Q: The target is an NADP-dependent oxidoreductase domain-containing protein from Pseudomonadota, possibly just one domain of it. Its sequence is: MIGMGTWRTFNVGNDPELLDARTEVVKAFFEHGGGLIDSSPMYGSAPDVMGYALQQLGTPESLFAAEKVWSPAGGSAREQVAELEDRWKVEHFDLVQVHNLTDWREHLAALQEMKAEGIIRHIGITTSHGRRHSEVEQIMTSEDIDFVQLTYNIAHREGRKPATALGRRAGHRLDRQPTLRWRQLDQDPQAP

The starting binder is a nanobody with this sequence: QVQLQESGGGLEQAGDSLRLSCAASGLTGGYYRMGWFRQAPGKEREFVAYIGRAGSLTYYTNSVKGRFTISRDNAKNTVYLQMNSLKPEDTAVYYCARLKSPRNAESTDSADYWGQGTQVTVSS

Structure prediction before any mutation:
């Protein structure tokens, strides 16, 4: 599955020319086998720009819609997910994550309830800027989550390069730690 | 069990205003997409207005734009239809409905639950 982030690329306001240009980006993304689109209420108008694009193009079955809940956006996790669904103009999100572990105990508990109720399909947690990875590992051990999104430095002989990766839990029930399968997202790895 | 109960219908004069309510019960798990439809005598049920789960996405049929406003109070599980500048052609039974999709809201096929309806009659 090819993935796309929306941080700076889709935070373009409501200028019709920019909206149409971003619609063409989304169109090309799907034409090239794209599926996962990842956004956040932290990314300004990006959710609204995505809603504009999907309204023009339709919502293809290949879409894997990923969003986040983030305390500074205000409201409960349920209110945030409902608002984001309205902004994207979609029937559901495939993945909702706690953005950068902000108030993760409260938000993850709400997301777990929403998943059990069938409101969202998958839940997860995110970090950015290569931080709090040991806390992520602890949460993965103690909590029932599906996805983890990390930004980390890739060390090589010429220097470090930041990268963003989304890992899906492929866990085993018999006394084993969950196994993550990592996929690198096509997004700005410095995104907050 | 999901149940939708409309109220607020009645007899009005042309130019008057009326507010309909749709109280929902039996809803679990969160906010739902809702709509108002209406059925005049001898006609098919037609779309009037749509409201998204958070209340920020709304659609209206052309004949009511600027006159009707759909709104919601999620704490009360209630959706409203404020009807201003009523016309005799607004006479109908008004139904609220829960809708499956924001994109096919105008079709009666998109509704999975219906209220019993409330009569609105507008005399000239």
């Amino acid at each position: 599955m090819i993935g796309m982030g929306t941080w700076r690329t889709f935070n373009v306001g409501n200028d019709p020319e920019l909206l149409d240009a971003r619609t063409e980006v989304v169109k090309a993304f799907f034409e090239h086998g794209g599926g996962l689109i990842d956004s956040s209420p932290m990314y300004g108008s990006a959710p609204d720009v995505m809603g504009y694009a999907l309204q023009q193009l339709g919502t293809p079955e290949s879409l894997f819609a990923a969003e986040k809940v983030w305390s500074p956006a205000g409201g409960s996790a349920r209110e945030q997910v409902a608002e984001l669904e309205d902004r994207w103009k979609v029937e559901h999100f495939d993945l909702v994550q706690v953005h950068n572990l902000t108030d993760w105990r409260e938000h993850l508990a709400a997301l777990q309830e929403m998943k059990a109720e069938g409101i969202i399909r998958h839940i997860g947690i995110t970090t950015s800027h290569g931080r709090r990875h040991s806390e992520v590992e602890q949460i993965m051990t103690s909590e029932d989550i599906d996805f983890v999104q990390l930004t980390y430095n890739i060390a090589h002989r010429e220097g470090r390069k930041p990268a963003t990766a989304l890992g899906r839990r492929a866990g085993h029930r018999l006394d084993r730690q969950p196994t993550l399968r990592w996929r690198q997202l096509d997004q700005d790895p410095q995104a907050p | 069990q999901v149940q939708l109960q409309e109220s607020g219908g009645g007899l009005e004069q042309a130019g008057d205003s009326l507010r309909l309510s749709c109280a929902a019960s039996g809803l679990t798990g969160g906010y739902y997409r809702m709509g108002w439809f209406r059925q005049a005598p001898g006609k098919e049920r037609e779309f009037v207005a749509y409201i998204g789960r958070a209340g920020s996405l709304t659609y209206y049929t052309n004949s009511v734009k600027g006159r009707f406003t759909i709104s919601r109070d999620n704490a009360k599980n209630t959706v409203y239809l404020q009807m201003n500048s009523l016309k005799p052609e607004d006479t109908a039974v008004y139904y609220c409905a829960r809708l499956k999709s924001p994109r096919n809201a105008e079709s009666t096929d998109s509704a999975d639950y219906w209220g019993q309806g409330t009569q609105v009659t507008v005399s000239s």

Where do they meet?

A: At an acidic target helix running from Arg78 to Asp86, and the loop after it. The nanobody's CDR1 and CDR2 lie mainly against the helix, and CDR3 meets target Lys89, Val90 and Glu91. Numbering is sequential along each chain, with no antibody scheme. None of these binders has been made or assayed; structures and outcomes alike are computed. Each mutant is built on and compared with the reference, the best design so far.

Q: Is the G55L, S56G mutant a stronger or weaker binder than the starting design?

A: A weaker one, by prediction, with no dependable pose. Both original backbones hydrogen-bond to target Asp86, and the serine also bonds to Asp86 and Glu83. Adding bulk and removing a hydroxyl may disrupt this close polar fit.

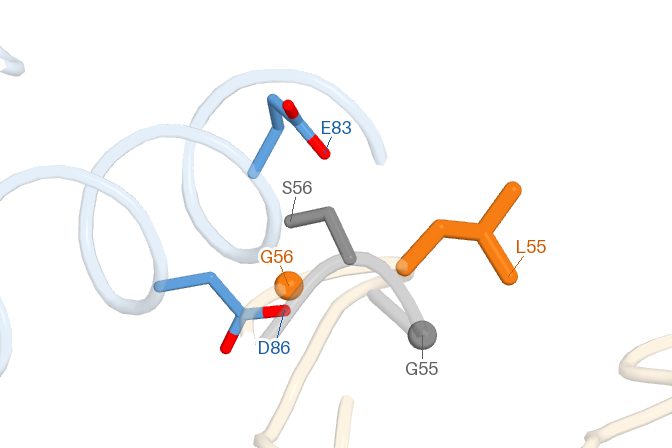
G55L and S56G laid onto the earlier pose near target Glu83 and Asp86, with old side chains gray, new ones orange and target residues blue. These views use one predicted model apiece and draw its polar contacts as dashes; the discussion ignores those that don't recur across predictions.

Q: Do Y31K, R33I, S56L and R103H together compromise recognition?

A: Yes, severely in the prediction, and the pose becomes uncertain. Binder Tyr31 rests on target Arg78, Glu79 and Ala82, Arg33 forms a salt bridge with Glu85, Ser56 bonds to Glu83 and Asp86, and Arg103 to Thr59 and the Lys89 backbone. With all four replaced, none can be singled out.

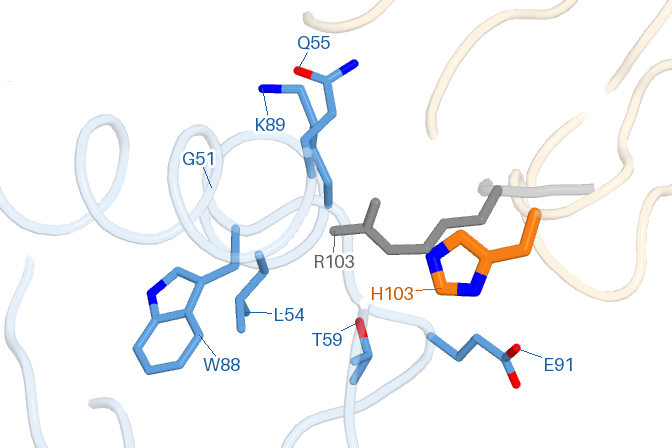
R103H laid onto the earlier pose, near target Thr59, Lys89 and Glu91.

Q: Does P102R reduce binding?

A: No, it increases predicted binding and becomes the reference. The proline lies against target Val90 and Glu91. The arginine instead lies along Lys89 and hydrogen-bonds to its backbone, while its own backbone, now carrying the NH that proline lacks, bonds to Glu91. These gains seem to outweigh neighboring Arg103 trading its earlier bonds for one to Glu91.

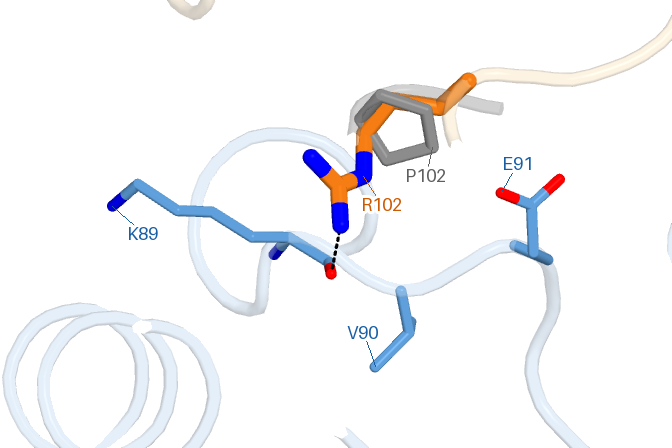
P102R beside target Lys89, Val90 and Glu91.

Q: Is the N104D, A105H mutant stronger or weaker?

A: Stronger, as modelled, and both mutations are kept. Neither position touches the target steadily, before or after, but binder Arg102 gains a salt bridge with target Glu91. The effect may be indirect, through the shape of CDR3.

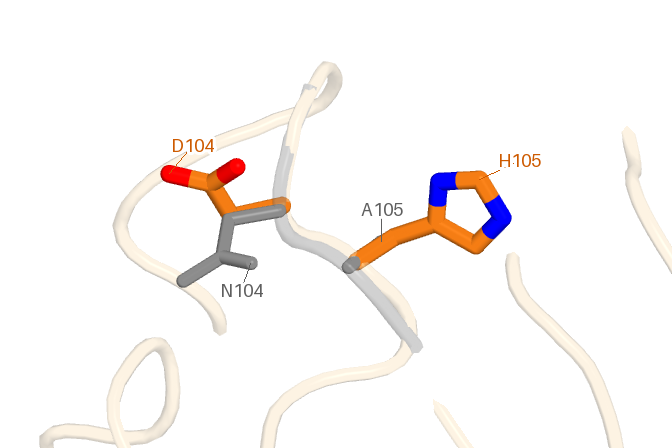
N104D and A105H, with no target residue close enough to draw.

Q: Do A54N and L57R compromise recognition?

A: Yes, predicted recognition suffers badly, and no clear pose emerges. Binder Ala54 fits against target Ala82 and Glu83, and Leu57 against Asp86 and Lys89. Asparagine may crowd the helix, and arginine may be repelled by Lys89.

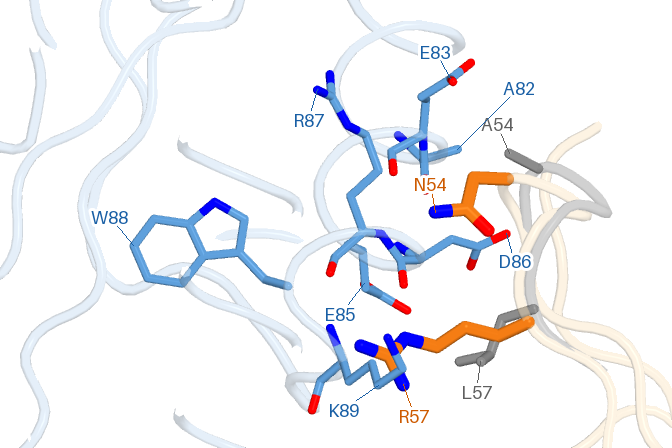
A54N and L57R laid onto the earlier pose, near target Ala82, Glu83, Asp86 and Lys89.

Q: Do Y31M, R33P, S56G and L57I reduce binding?

A: Yes, computed binding falls sharply, with no reliable placement. The binder gives up its aromatic ring on the helix, its charge partner for target Glu85 and its hydroxyl for Asp86. Proline may also distort the strand at position 33.

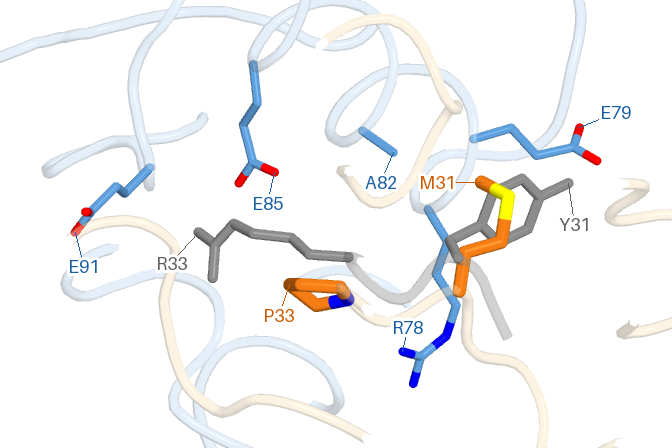
Y31M and R33P near target Arg78, Glu79, Ala82, Glu85 and Glu91.

Q: How does the G52T, R53N mutant compare with the reference?

A: It is predicted to be much weaker, and its pose is in doubt. Binder Gly52 only grazes target Asp86, but Arg53 lies on Ala82 and pairs with Glu85. Asparagine is short and neutral and cannot replace that salt bridge, though the threonine may contribute too.

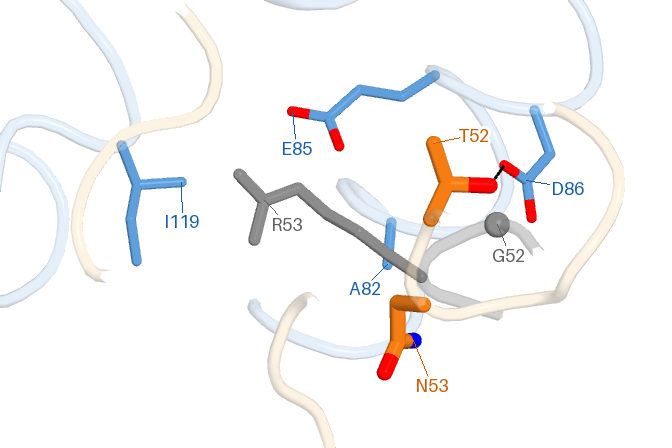
G52T and R53N near target Ala82, Glu85, Asp86 and Ile119.

Q: Is recognition compromised by Y31L, R33H, G52S and R102I?

A: Yes, heavily, according to the prediction, which settles on no pose. Binder Arg33 and Arg102 supply salt bridges to target Glu85 and Glu91, and both go, along with the Tyr31 ring. That could mask any effect of the serine.

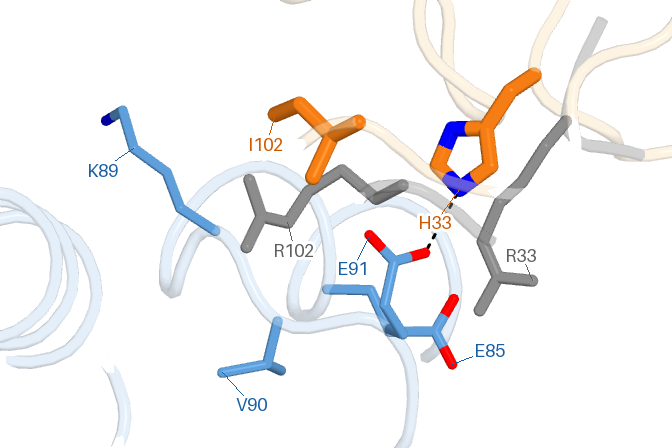
R33H and R102I near target Glu85, Lys89, Val90 and Glu91.

Q: Do R33T and S56D reduce binding?

A: Yes, a large drop is expected, with no trustworthy pose. Threonine removes the positive charge facing target Glu85, and aspartate puts a negative one where the serine bonds to Asp86. Both plausibly suit an acidic surface poorly.

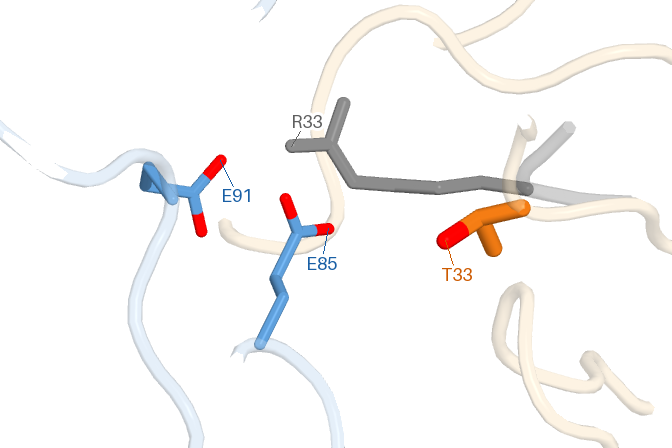
R33T laid onto the earlier pose, near target Glu85 and Glu91.

Q: Which describes the G29Y, L99V, S101G, R102L mutant, stronger or weaker?

A: Weaker, by prediction. Binder Leu102 covers target Lys89, Val90 and Glu91 and keeps the backbone bond to Glu91, but loses the salt bridge and the bond to Lys89. Gly101 gives up the serine's bond to Glu91, while Tyr29 and Val99 make no lasting contact. Fewer polar links to the loop may explain it, although Ser56 regains its bond to Glu83.

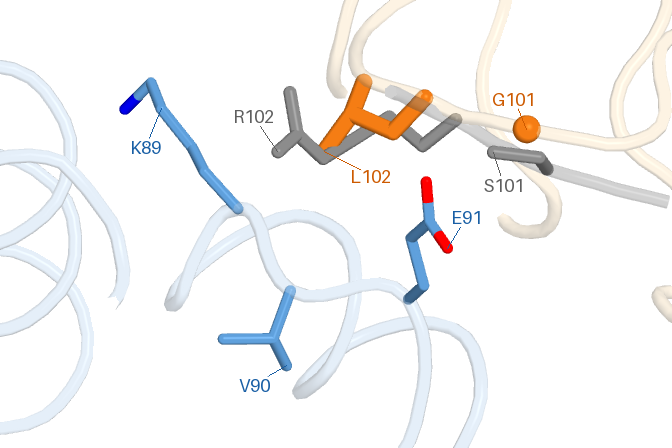
S101G and R102L beside target Lys89, Val90 and Glu91.

Q: Do G52F and A54K compromise recognition?

A: Yes, greatly, as modelled, and the binder cannot be placed with confidence. Two small residues close to target Ala82, Glu83 and Asp86 become large ones. Crowding probably outweighs any attraction between the lysine and the acids.

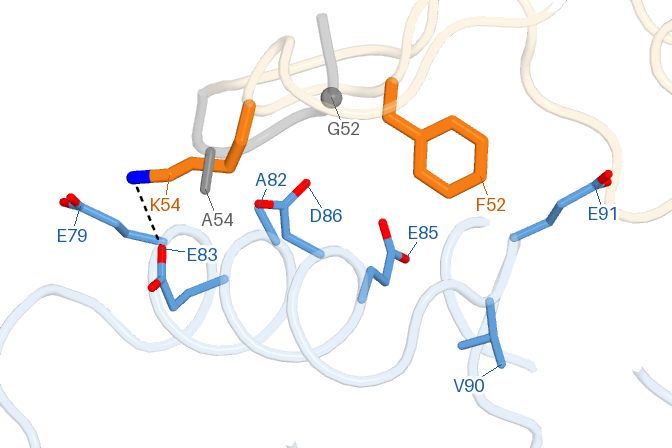
G52F and A54K near target Ala82, Glu83 and Asp86.

Q: Does R102F reduce binding?

A: No, predicted binding holds about level, and the reference stays. The phenylalanine covers target Lys89, Val90 and Glu91 and retains the backbone bond to Glu91. Binder Arg103 takes over the salt bridge, which may offset the loss of Arg102's polar contacts.

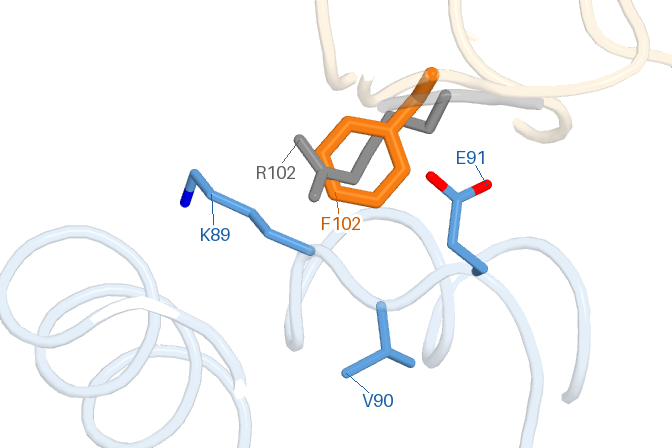
R102F beside target Lys89, Val90 and Glu91.

Q: Is S101D a stronger or a weaker binder?

A: A weaker one in the prediction. The serine's bond to target Glu91 disappears and the pose shifts, leaving the aspartate against Gly118 and Ile119. Binder Arg33 switches from Glu85 to Glu91, Tyr50 meets Glu91, and Tyr31 leaves Arg78. A carboxylate may be unwelcome both beside Glu91 and on this nonpolar patch.

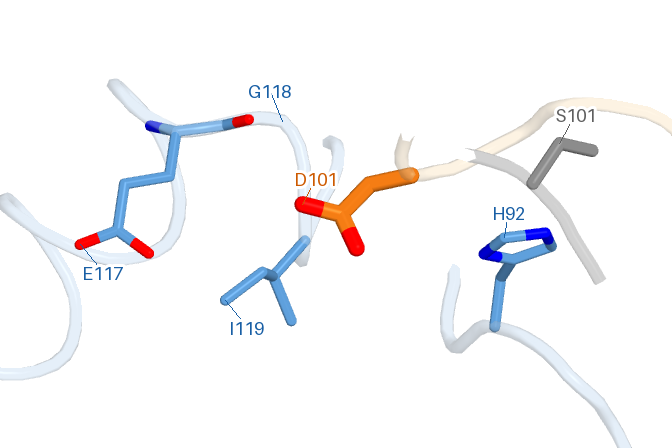
S101D near target Glu117, Gly118 and Ile119, with the old binder laid onto the new pose.

Q: Do G52S, L99I, S101P and T108V compromise recognition?

A: No, predicted recognition improves, and this mutant becomes the reference. The pose shifts much as with S101D: binder Arg33 pairs with target Glu91, and Tyr50 rests against that glutamate. Now, though, a nonpolar proline lies on Gly118 and Ile119, and Ser52 hydrogen-bonds to Asp86, which the glycine only brushed. Ile99 and Val108 make no steady contact. The proline and serine are plausible contributors, but neither is isolated.

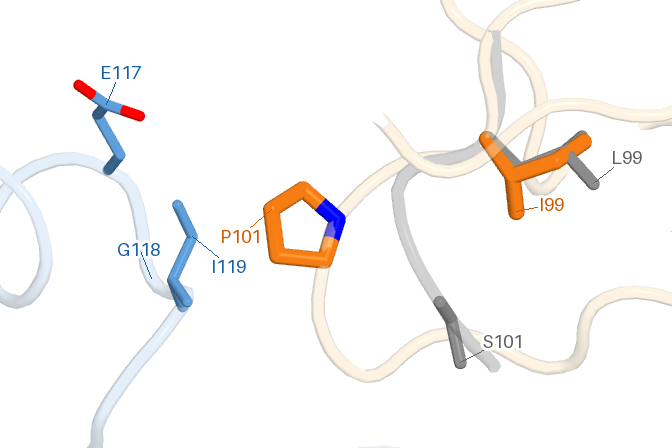
L99I and S101P near target Glu117, Gly118 and Ile119, with the old binder laid onto the new pose.

Q: Do Y31F and R33H reduce binding?

A: Yes, steeply by prediction, leaving no credible pose. Binder Tyr31, on target Glu79 and Ala82, loses only its hydroxyl. Histidine, shorter and mostly neutral, is unlikely to preserve Arg33's salt bridge with Glu91, though either mutation could matter.

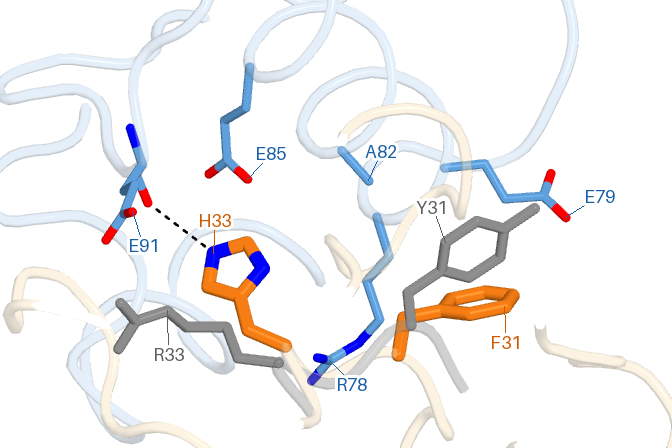
Y31F and R33H near target Glu79, Ala82, Glu85 and Glu91.

Q: And R102A, stronger or weaker?

A: Far weaker, as computed. In the shifted pose, binder Arg102 lies against target His92, Gly118 and Arg121, bonds to the Phe93 backbone and pairs with Asp94, despite the like charge of Arg121. Alanine scarcely reaches His92, and binder Tyr50 loses contact with Glu91. Since phenylalanine served in the earlier pose, reach may matter as well as charge.

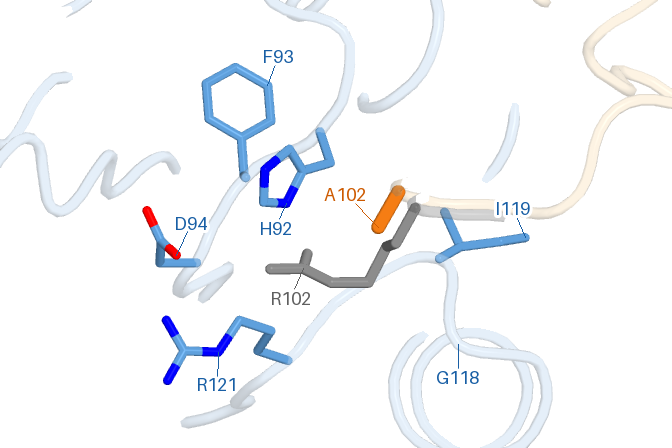
R102A near target His92, Phe93, Asp94, Gly118 and Arg121.

Q: Do Y31F and Y50L compromise recognition?

A: Yes, the predicted loss is large. Binder Phe31 touches target Arg78 and Glu79 in place of Glu79 and Ala82, and Leu50 loses the tyrosine's contact with Glu91. A new bond from binder Tyr32 to target Glu117 does not compensate. These modest contact changes do not fully explain so large a loss.

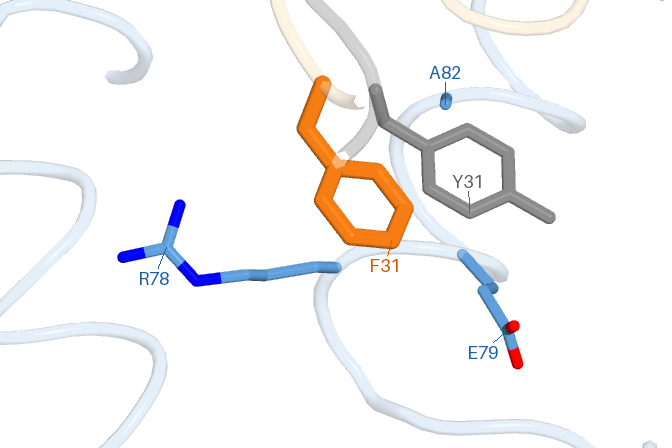
Y31F beside target Arg78, Glu79 and Ala82.

Q: Do G29M and L57G reduce binding?

A: Yes, modelled binding drops greatly and the pose is unresolved. Binder Gly29 hardly meets target Arg78, whereas Leu57 leans on Lys89. Glycine removes that packing and may loosen CDR2, though the methionine could share the blame.

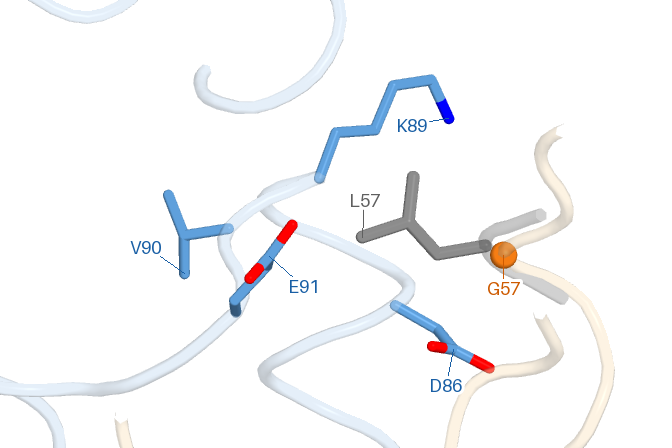
L57G near target Asp86, Lys89, Val90 and Glu91.

Q: Which design comes out best overall?

A: The one carrying P102R, N104D, A105H, G52S, L99I, S101P and T108V. It is predicted to bind far better than the start, with a confidently modelled interface in which binder His105 also hydrogen-bonds to target Glu91. Its sequence is: QVQLQESGGGLEQAGDSLRLSCAASGLTGGYYRMGWFRQAPGKEREFVAYISRAGSLTYYTNSVKGRFTISRDNAKNTVYLQMNSLKPEDTAVYYCARIKPRRDHESVDSADYWGQGTQVTVSS

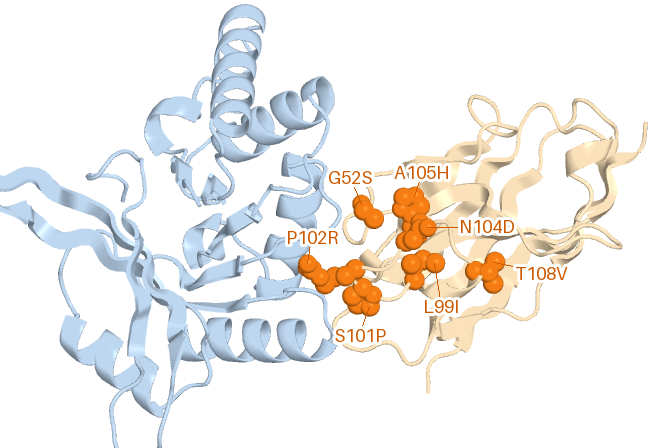
The final complex, with the target pale blue, the binder pale orange and side chains that differ from the start as orange spheres.

Q: What does this target want from a binder?

A: The predictions favor positive charges facing its acids: binder Arg33 for target Glu91, Arg53 for Glu85 and the long Arg102 for Asp94. They favor a compact CDR2 around target Asp86, with serines at 52 and 56 for hydrogen bonds and small Ala54 and Gly55 for a close fit. Packing comes from binder Tyr31 on the helix, Tyr50 on Glu91, Leu57 on Lys89 and Pro101 on Gly118 and Ile119.

They disfavor aspartate at binder position 101 and alanine at 102. Judging from combined mutations, and so less certainly, they also disfavor bulk at 52, 54 or 55, an acid at 56, and replacing Arg33, Arg53, Leu57 or either contacting tyrosine.